# Nanobody replacements against a ferric uptake regulator family protein

The site on this ferric uptake regulator family protein from Mucilaginibacter posed a mixed chemical problem. Its strands, helices and loops placed hydrophobic side chains beside charged and polar groups, which are costly to bury without a partner.

Target sequence: MRDLINEIKLRPISQVILKYLMDHREPVDAETIWLDVKANGATFSIGSIYGHLKRMEDAGIIVKVPKTDRKALYQYISSNA

Starting nanobody (VHH) sequence: EVQLLESGGGEVQPGGSLRLSCAASGFTVSSNVMSWYRQAPGKQREWVSIINSDGNTYYAESVKGRFTISRDNAKNTLYLQMSSLRAEDTAVYYCARNLSFFDESGNIVLLVYWGQGTLVTVKP

All structures and effects on binding described here were computed predictions, not laboratory measurements. Numbering is sequential along each chain, and residues are the binder's unless assigned to the target. Each mutant was built on and compared with the working design, the best one up to that point.

## Lysine in place of Phe102, isoleucine in place of Val112

Lys102 and Ile112 together appeared beneficial to predicted binding, and both were kept. The starting design had no reliable placement on the target. In the mutant's CDR3, Ile112 hydrogen-bonded backbone to backbone with target Asn6 and rested against target Ile8 and Ala59, while Lys102 found no lasting partner. Neither replacement could be credited alone.

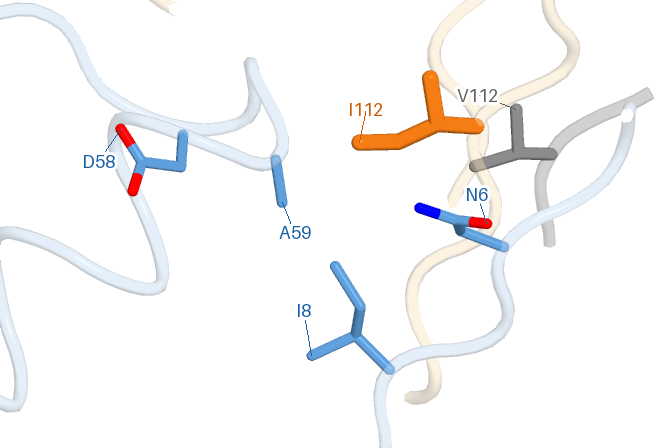
Isoleucine (new, orange) in place of Val112 (old, gray), with target Asn6, Ile8, Asp58 and Ala59 in blue. Each close-up shows one of several predicted models, with close polar atoms joined by dashes; the discussion ignores those that don't recur across predictions.

## Aspartate in place of Ser31, glutamate in place of Leu111

Introducing Asp31 and Glu111 gave a steep decline in predicted binding, and neither was kept. Ser31 in CDR1 had only grazed target Asn80, while Leu111 in CDR3 had lain against target Glu7. The mutant could not be placed reliably, perhaps because Glu111 brought like charges together.

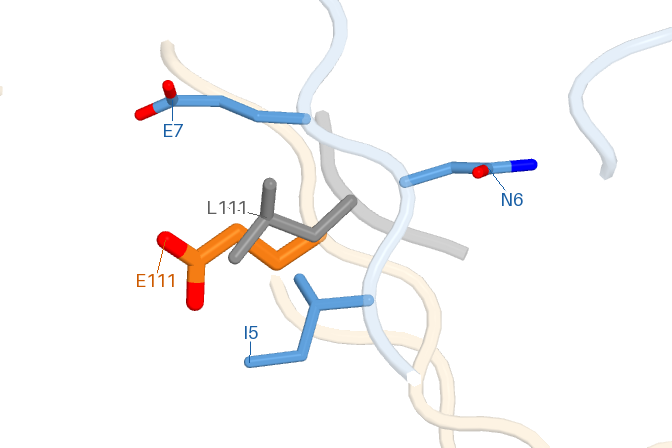
Glutamate in place of Leu111, with target Ile5, Asn6 and Glu7.

## Arginine in place of Gly106, leucine in place of Ile108

With Arg106 and Leu108 installed in CDR3, the nanobody proved a far inferior binder in the prediction and was set aside. Gly106 had brushed target Lys19. Ile108 had contacted target Leu18, Lys19 and Met22, its backbone bonding to target Gln15. No dependable complex remained, possibly because added bulk or altered branching fitted this helix poorly.

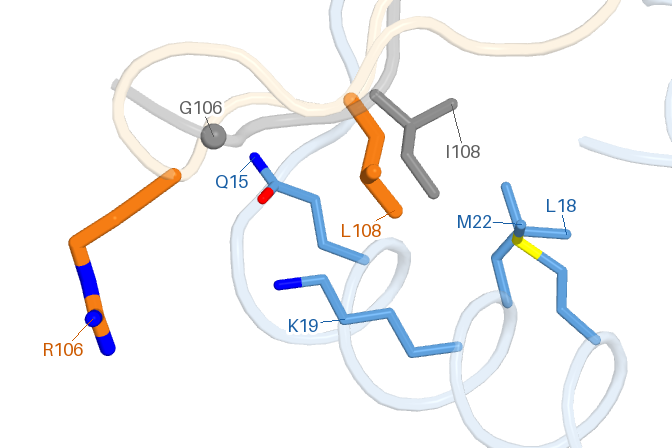
Arginine and leucine in place of Gly106 and Ile108, with target Gln15, Leu18, Lys19 and Met22.

## Histidine in place of Val33, threonine in place of Asn98

Predicted affinity with His33 and Thr98 turned out about unchanged, so the working design stood. Val33 in CDR1 had touched target Ile77 and Ser79, whereas histidine met target Ile77 and Ser78 and hydrogen-bonded to the target's Gly60 backbone. In CDR3, Thr98 lost asparagine's bond to the target's Ala59 backbone. These and other gains and losses may have cancelled.

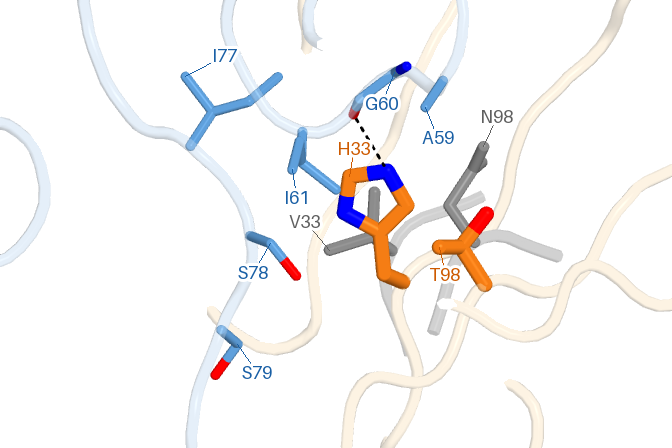
Histidine and threonine in place of Val33 and Asn98, with target Ala59, Gly60 and Ile77.

## Arginine in place of Ser31, leucine in place of Ile112

The mutant carrying Arg31 and Leu112 was predicted to engage the target less strongly than the working design did, and was dropped. Arg31, like serine, hardly reached target Asn80. Leu112 kept the backbone bond but lost target Ala59, and Asn98 lost its packing against target Gly60, suggesting a looser fit there.

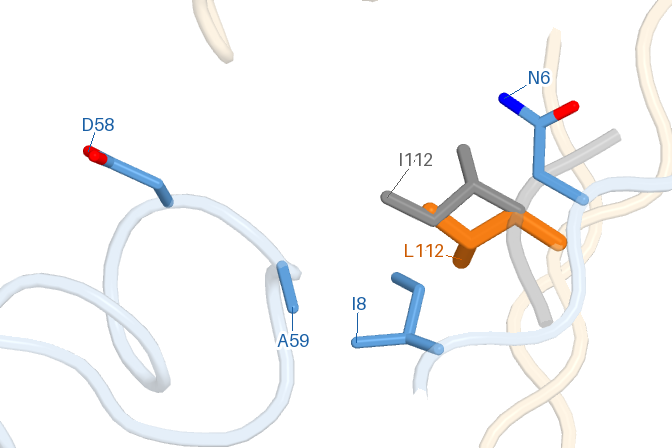
Leucine in place of Ile112, with target Asn6, Ile8 and Ala59.

## Tryptophan in place of Val33, threonine in place of Asn98

What Trp33 and Thr98 did to modelled binding was weaken it greatly, and both were discarded. The old residues had met target Ile77, Ser79, Ala59 and Gly60, but the mutant found no settled position. Since Thr98 had been tolerated alongside histidine, tryptophan was implicated, probably through its size.

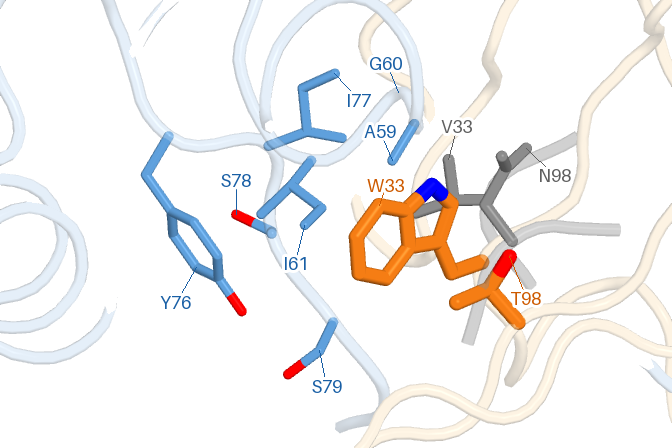
Tryptophan and threonine in place of Val33 and Asn98, with target Ala59, Gly60, Ile77 and Ser79.

## Asparagine in place of Leu110, arginine in place of Tyr113

Asn110 and Arg113 in CDR3 appeared detrimental to predicted binding and were not kept. Leu110 had paired its backbone with target Ile8 and nestled against target Leu10 and Ile61, while Tyr113 had covered target Ile5. The mutant's placement was uncertain, plausibly because polar side chains suited these hydrophobic partners poorly.

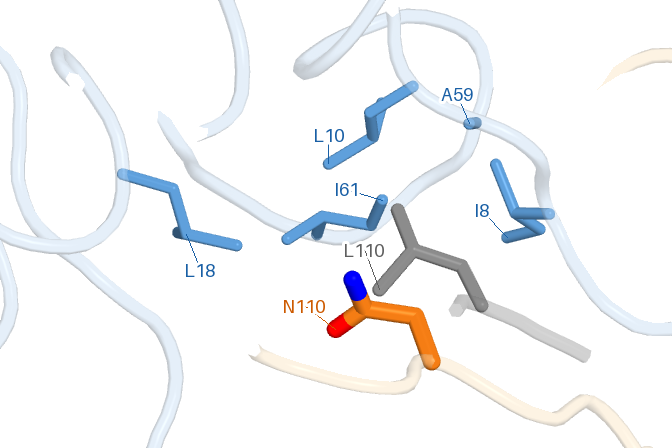
Asparagine in place of Leu110, with target Ile8, Leu10 and Ile61.

## Arginine in place of Leu111, threonine in place of Ile112

Introducing Arg111 and Thr112 gave a large improvement in predicted binding, and both entered the working design. Where leucine had merely touched target Glu7, arginine formed a salt bridge with it and also reached target Ile5. Thr112 kept the backbone bond to target Asn6 but gave up isoleucine's packing.

Further along CDR3, Asp103 gained a salt bridge with target Lys9, Asn107 settled against that lysine, and Ile108 paired its backbone with target Leu10. Charge complementarity was a likely contributor, consistent with the earlier Glu111 mutant, although arginine was never tried alone.

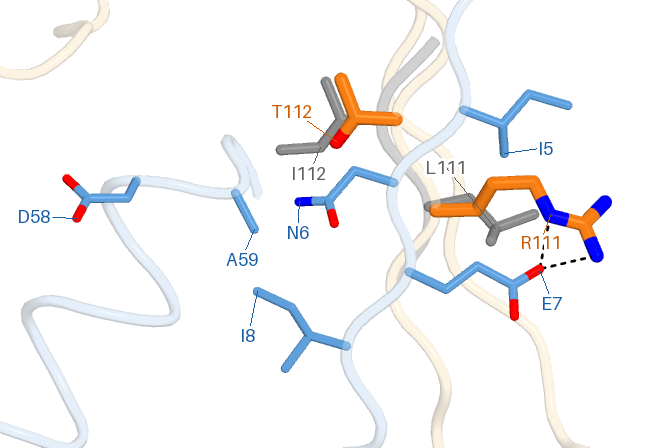
Arginine and threonine in place of Leu111 and Ile112, with target Ile5, Asn6, Glu7 and Ile8.

## Isoleucine in place of Tyr58, tryptophan in place of Leu110

With Ile58 and Trp110 installed, the nanobody was modelled as a far inferior binder and was dropped. Tyr58 in CDR2 had lain across target Val63 and Ile77, and Leu110 among target Leu10, Ala59 and Ile61. No reliable arrangement emerged, which could reflect the lost tyrosine ring, crowding by tryptophan, or both.

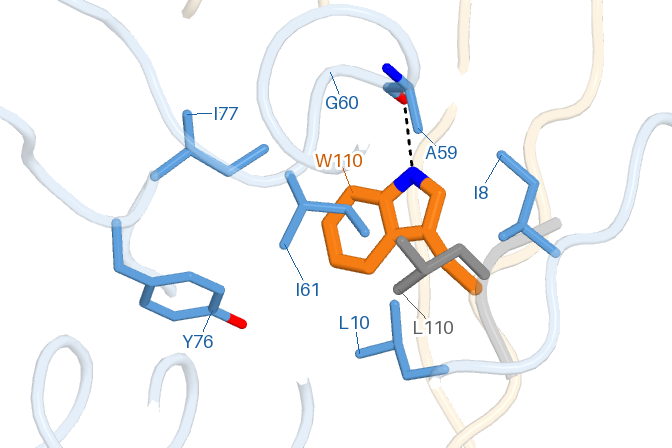
Tryptophan in place of Leu110, with target Leu10, Ala59 and Ile61.

## Aspartate in place of Asn107

Computed affinity with Asp107 turned out essentially unchanged, and asparagine stayed. This CDR3 residue still lay against target Lys9, adding a salt bridge to it and a hydrogen bond to target Gln15. However, Asn52 lost its bond to the target's Ser78 backbone. That loss, or the cost of stripping water from a charge, may have offset the gains.

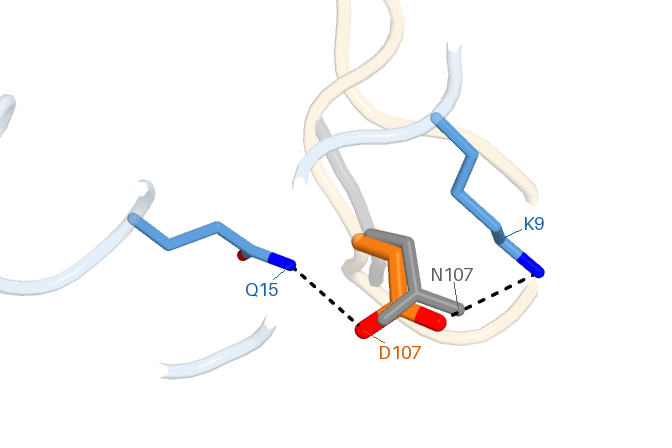
Aspartate in place of Asn107, with target Lys9 and Gln15.

## Asparagine in place of Tyr58, glutamine in place of Ile108

The mutant carrying Asn58 and Gln108 was predicted to engage the target far less strongly than the working design did, and was discarded. Tyr58 had covered target Val63 and Ile77, and Ile108 had fitted against target Leu10, Gln15 and Leu18. The complex became ill defined, probably because amides substituted poorly on these largely nonpolar surfaces.

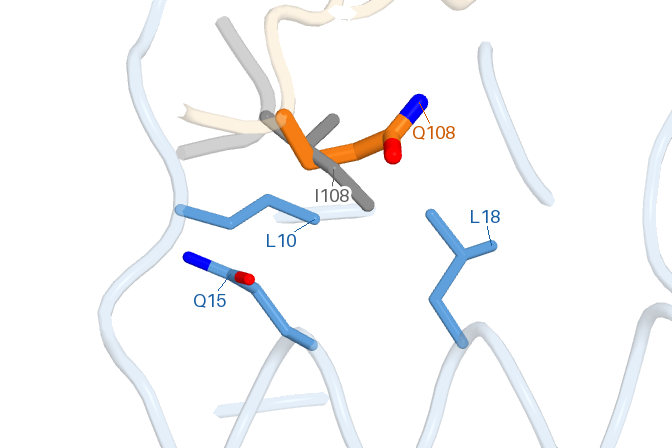
Glutamine in place of Ile108, with target Leu10, Gln15 and Leu18.

## Isoleucine in place of Leu110, methionine in place of Tyr113

What Ile110 and Met113 did to predicted binding was weaken it sharply, so neither was kept. Ile110 retained leucine's backbone bond and its contacts with target Leu10 and Ile61, losing only target Ala59. Met113 touched target Ile5 as tyrosine had. These small differences did not explain so large a decline.

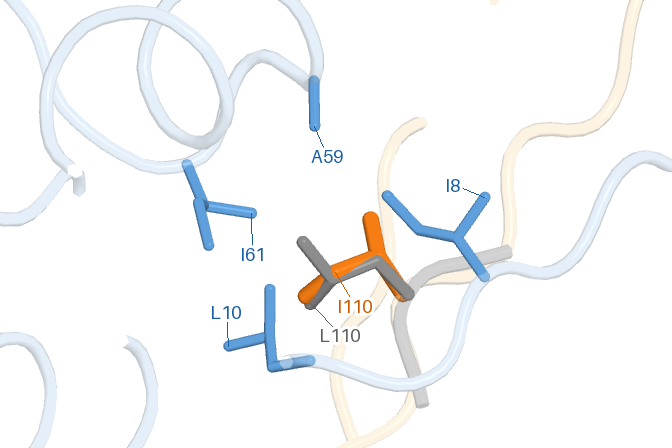
Isoleucine in place of Leu110, with target Ile8, Leu10, Ala59 and Ile61.

## Methionine in place of Tyr58

Met58 alone appeared highly detrimental to modelled binding, and tyrosine stayed. Methionine still reached target Val63 but no longer target Ile77. Framework Trp47 also lost its hydrogen bond and packing with target Glu57, and Asn52 its bond to target Ser78. The rigid ring may have supported neighbouring contacts in a way a flexible chain could not.

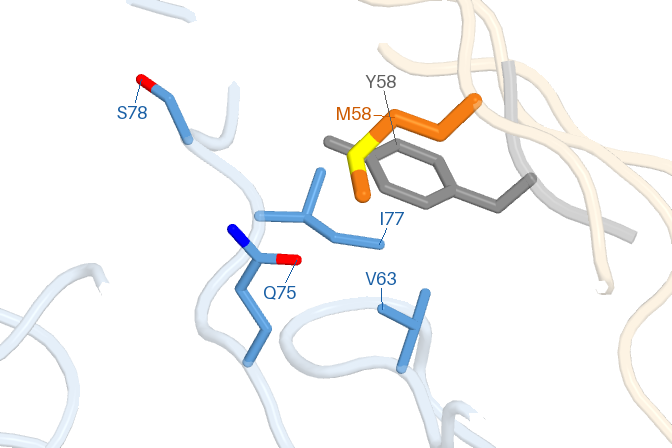
Methionine in place of Tyr58, with target Val63, Gln75, Ile77 and Ser78.

## Leucine in place of Val33

Introducing Leu33 gave an improvement in predicted binding, and it joined the working design. Valine had by then contacted only target Ser79, whereas leucine lay against target Ile77 and Ser78. Asn52 moved its hydrogen bond from the target's Ser78 backbone to its Ile77 backbone, and Ser53 gained one to target Ser79. Modest extra reach seemed to suit this position.

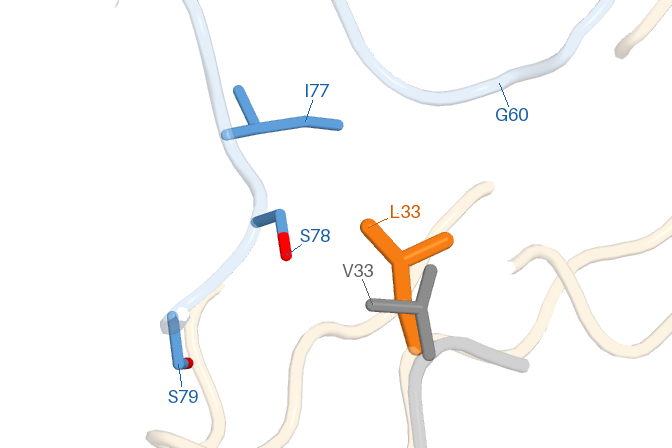
Leucine in place of Val33, with target Gly60, Ile77, Ser78 and Ser79.

## Isoleucine in place of both Leu110 and Thr112

With Ile110 and Ile112 installed, the nanobody proved an inferior binder in the prediction and was set aside. Ile112 gained contact with target Ala59, but Ile110 lacked the contact leucine now made with target Met56. Leu33 also lost target Ser78, and Asn52 its bond to target Ile77. Both Ile110 mutants had fared worse, suggesting that branching near the backbone fitted poorly there, though neither isolated it.

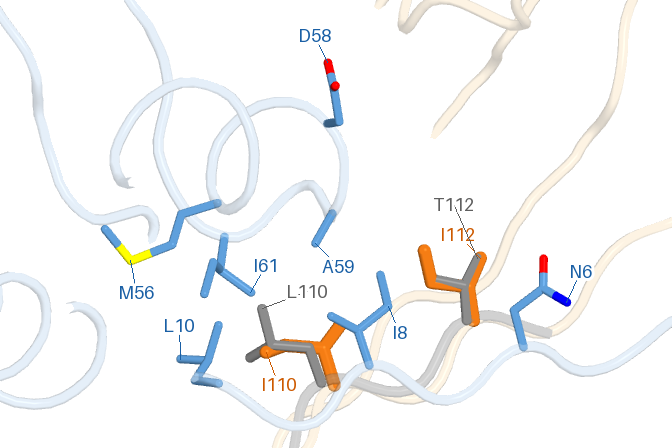
Isoleucine in place of Leu110 and Thr112, with target Asn6, Leu10, Met56 and Ala59.

## Valine in place of Ser100, leucine in place of Phe101

Predicted affinity with Val100 and Leu101 turned out higher, and both CDR3 replacements were kept. Serine had only skimmed target Tyr76, while valine sat against both it and target Ile61. Leu101 had no persistent contact where phenylalanine had grazed target Glu7, and Ile108 regained target Lys19. Hydrophobic burial by valine was plausible, but the two effects were not separated.

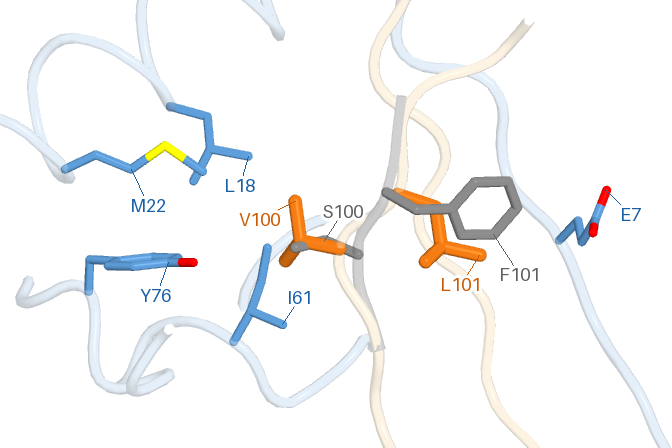
Valine and leucine in place of Ser100 and Phe101, with target Glu7, Ile61 and Tyr76.

## The final design

The best design overall carried Leu33, Val100, Leu101, Lys102, Arg111 and Thr112. It was predicted to bind far better than the start, with a confidently modelled interface.

Final sequence: EVQLLESGGGEVQPGGSLRLSCAASGFTVSSNLMSWYRQAPGKQREWVSIINSDGNTYYAESVKGRFTISRDNAKNTLYLQMSSLRAEDTAVYYCARNLVLKDESGNIVLRTYWGQGTLVTVKP

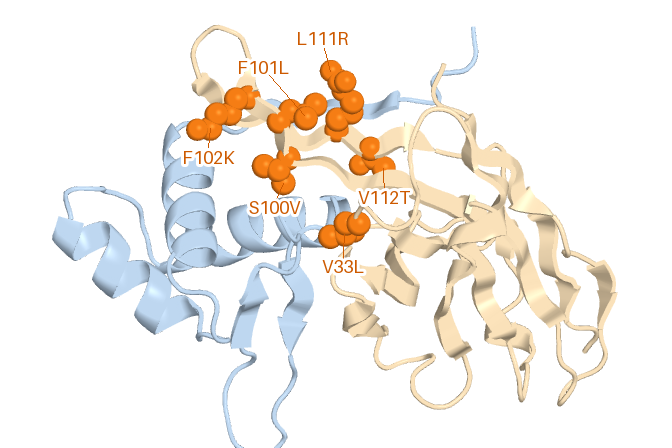
The final complex, with the target pale blue, the binder pale orange and side chains that differ from the start as orange spheres.

## What this target wanted from a binder

The predictions favored a binder strand running along the target's N-terminal segment, with Ile108, Leu110, Thr112 and Trp114 bonding backbone to backbone with target Leu10, Ile8, Asn6 and Leu4. Complementary charges flanked it, Arg111 facing target Glu7 and Asp103 facing target Lys9, while a further acid at 107 brought no clear gain.

They also favored closely fitted hydrophobic side chains: isoleucine at 108, leucine at 110 and 33, and valine at 100. Tyrosine was preferred at 58, spanning target Val63 and Ile77, whereas a small polar residue sufficed at 112.

The clearest things to avoid were removing the ring at 58 and placing tryptophan at 33. Paired replacements also argued, less directly, against an acid at 111, a polar or differently branched residue at 108 or 110, and tryptophan at 110.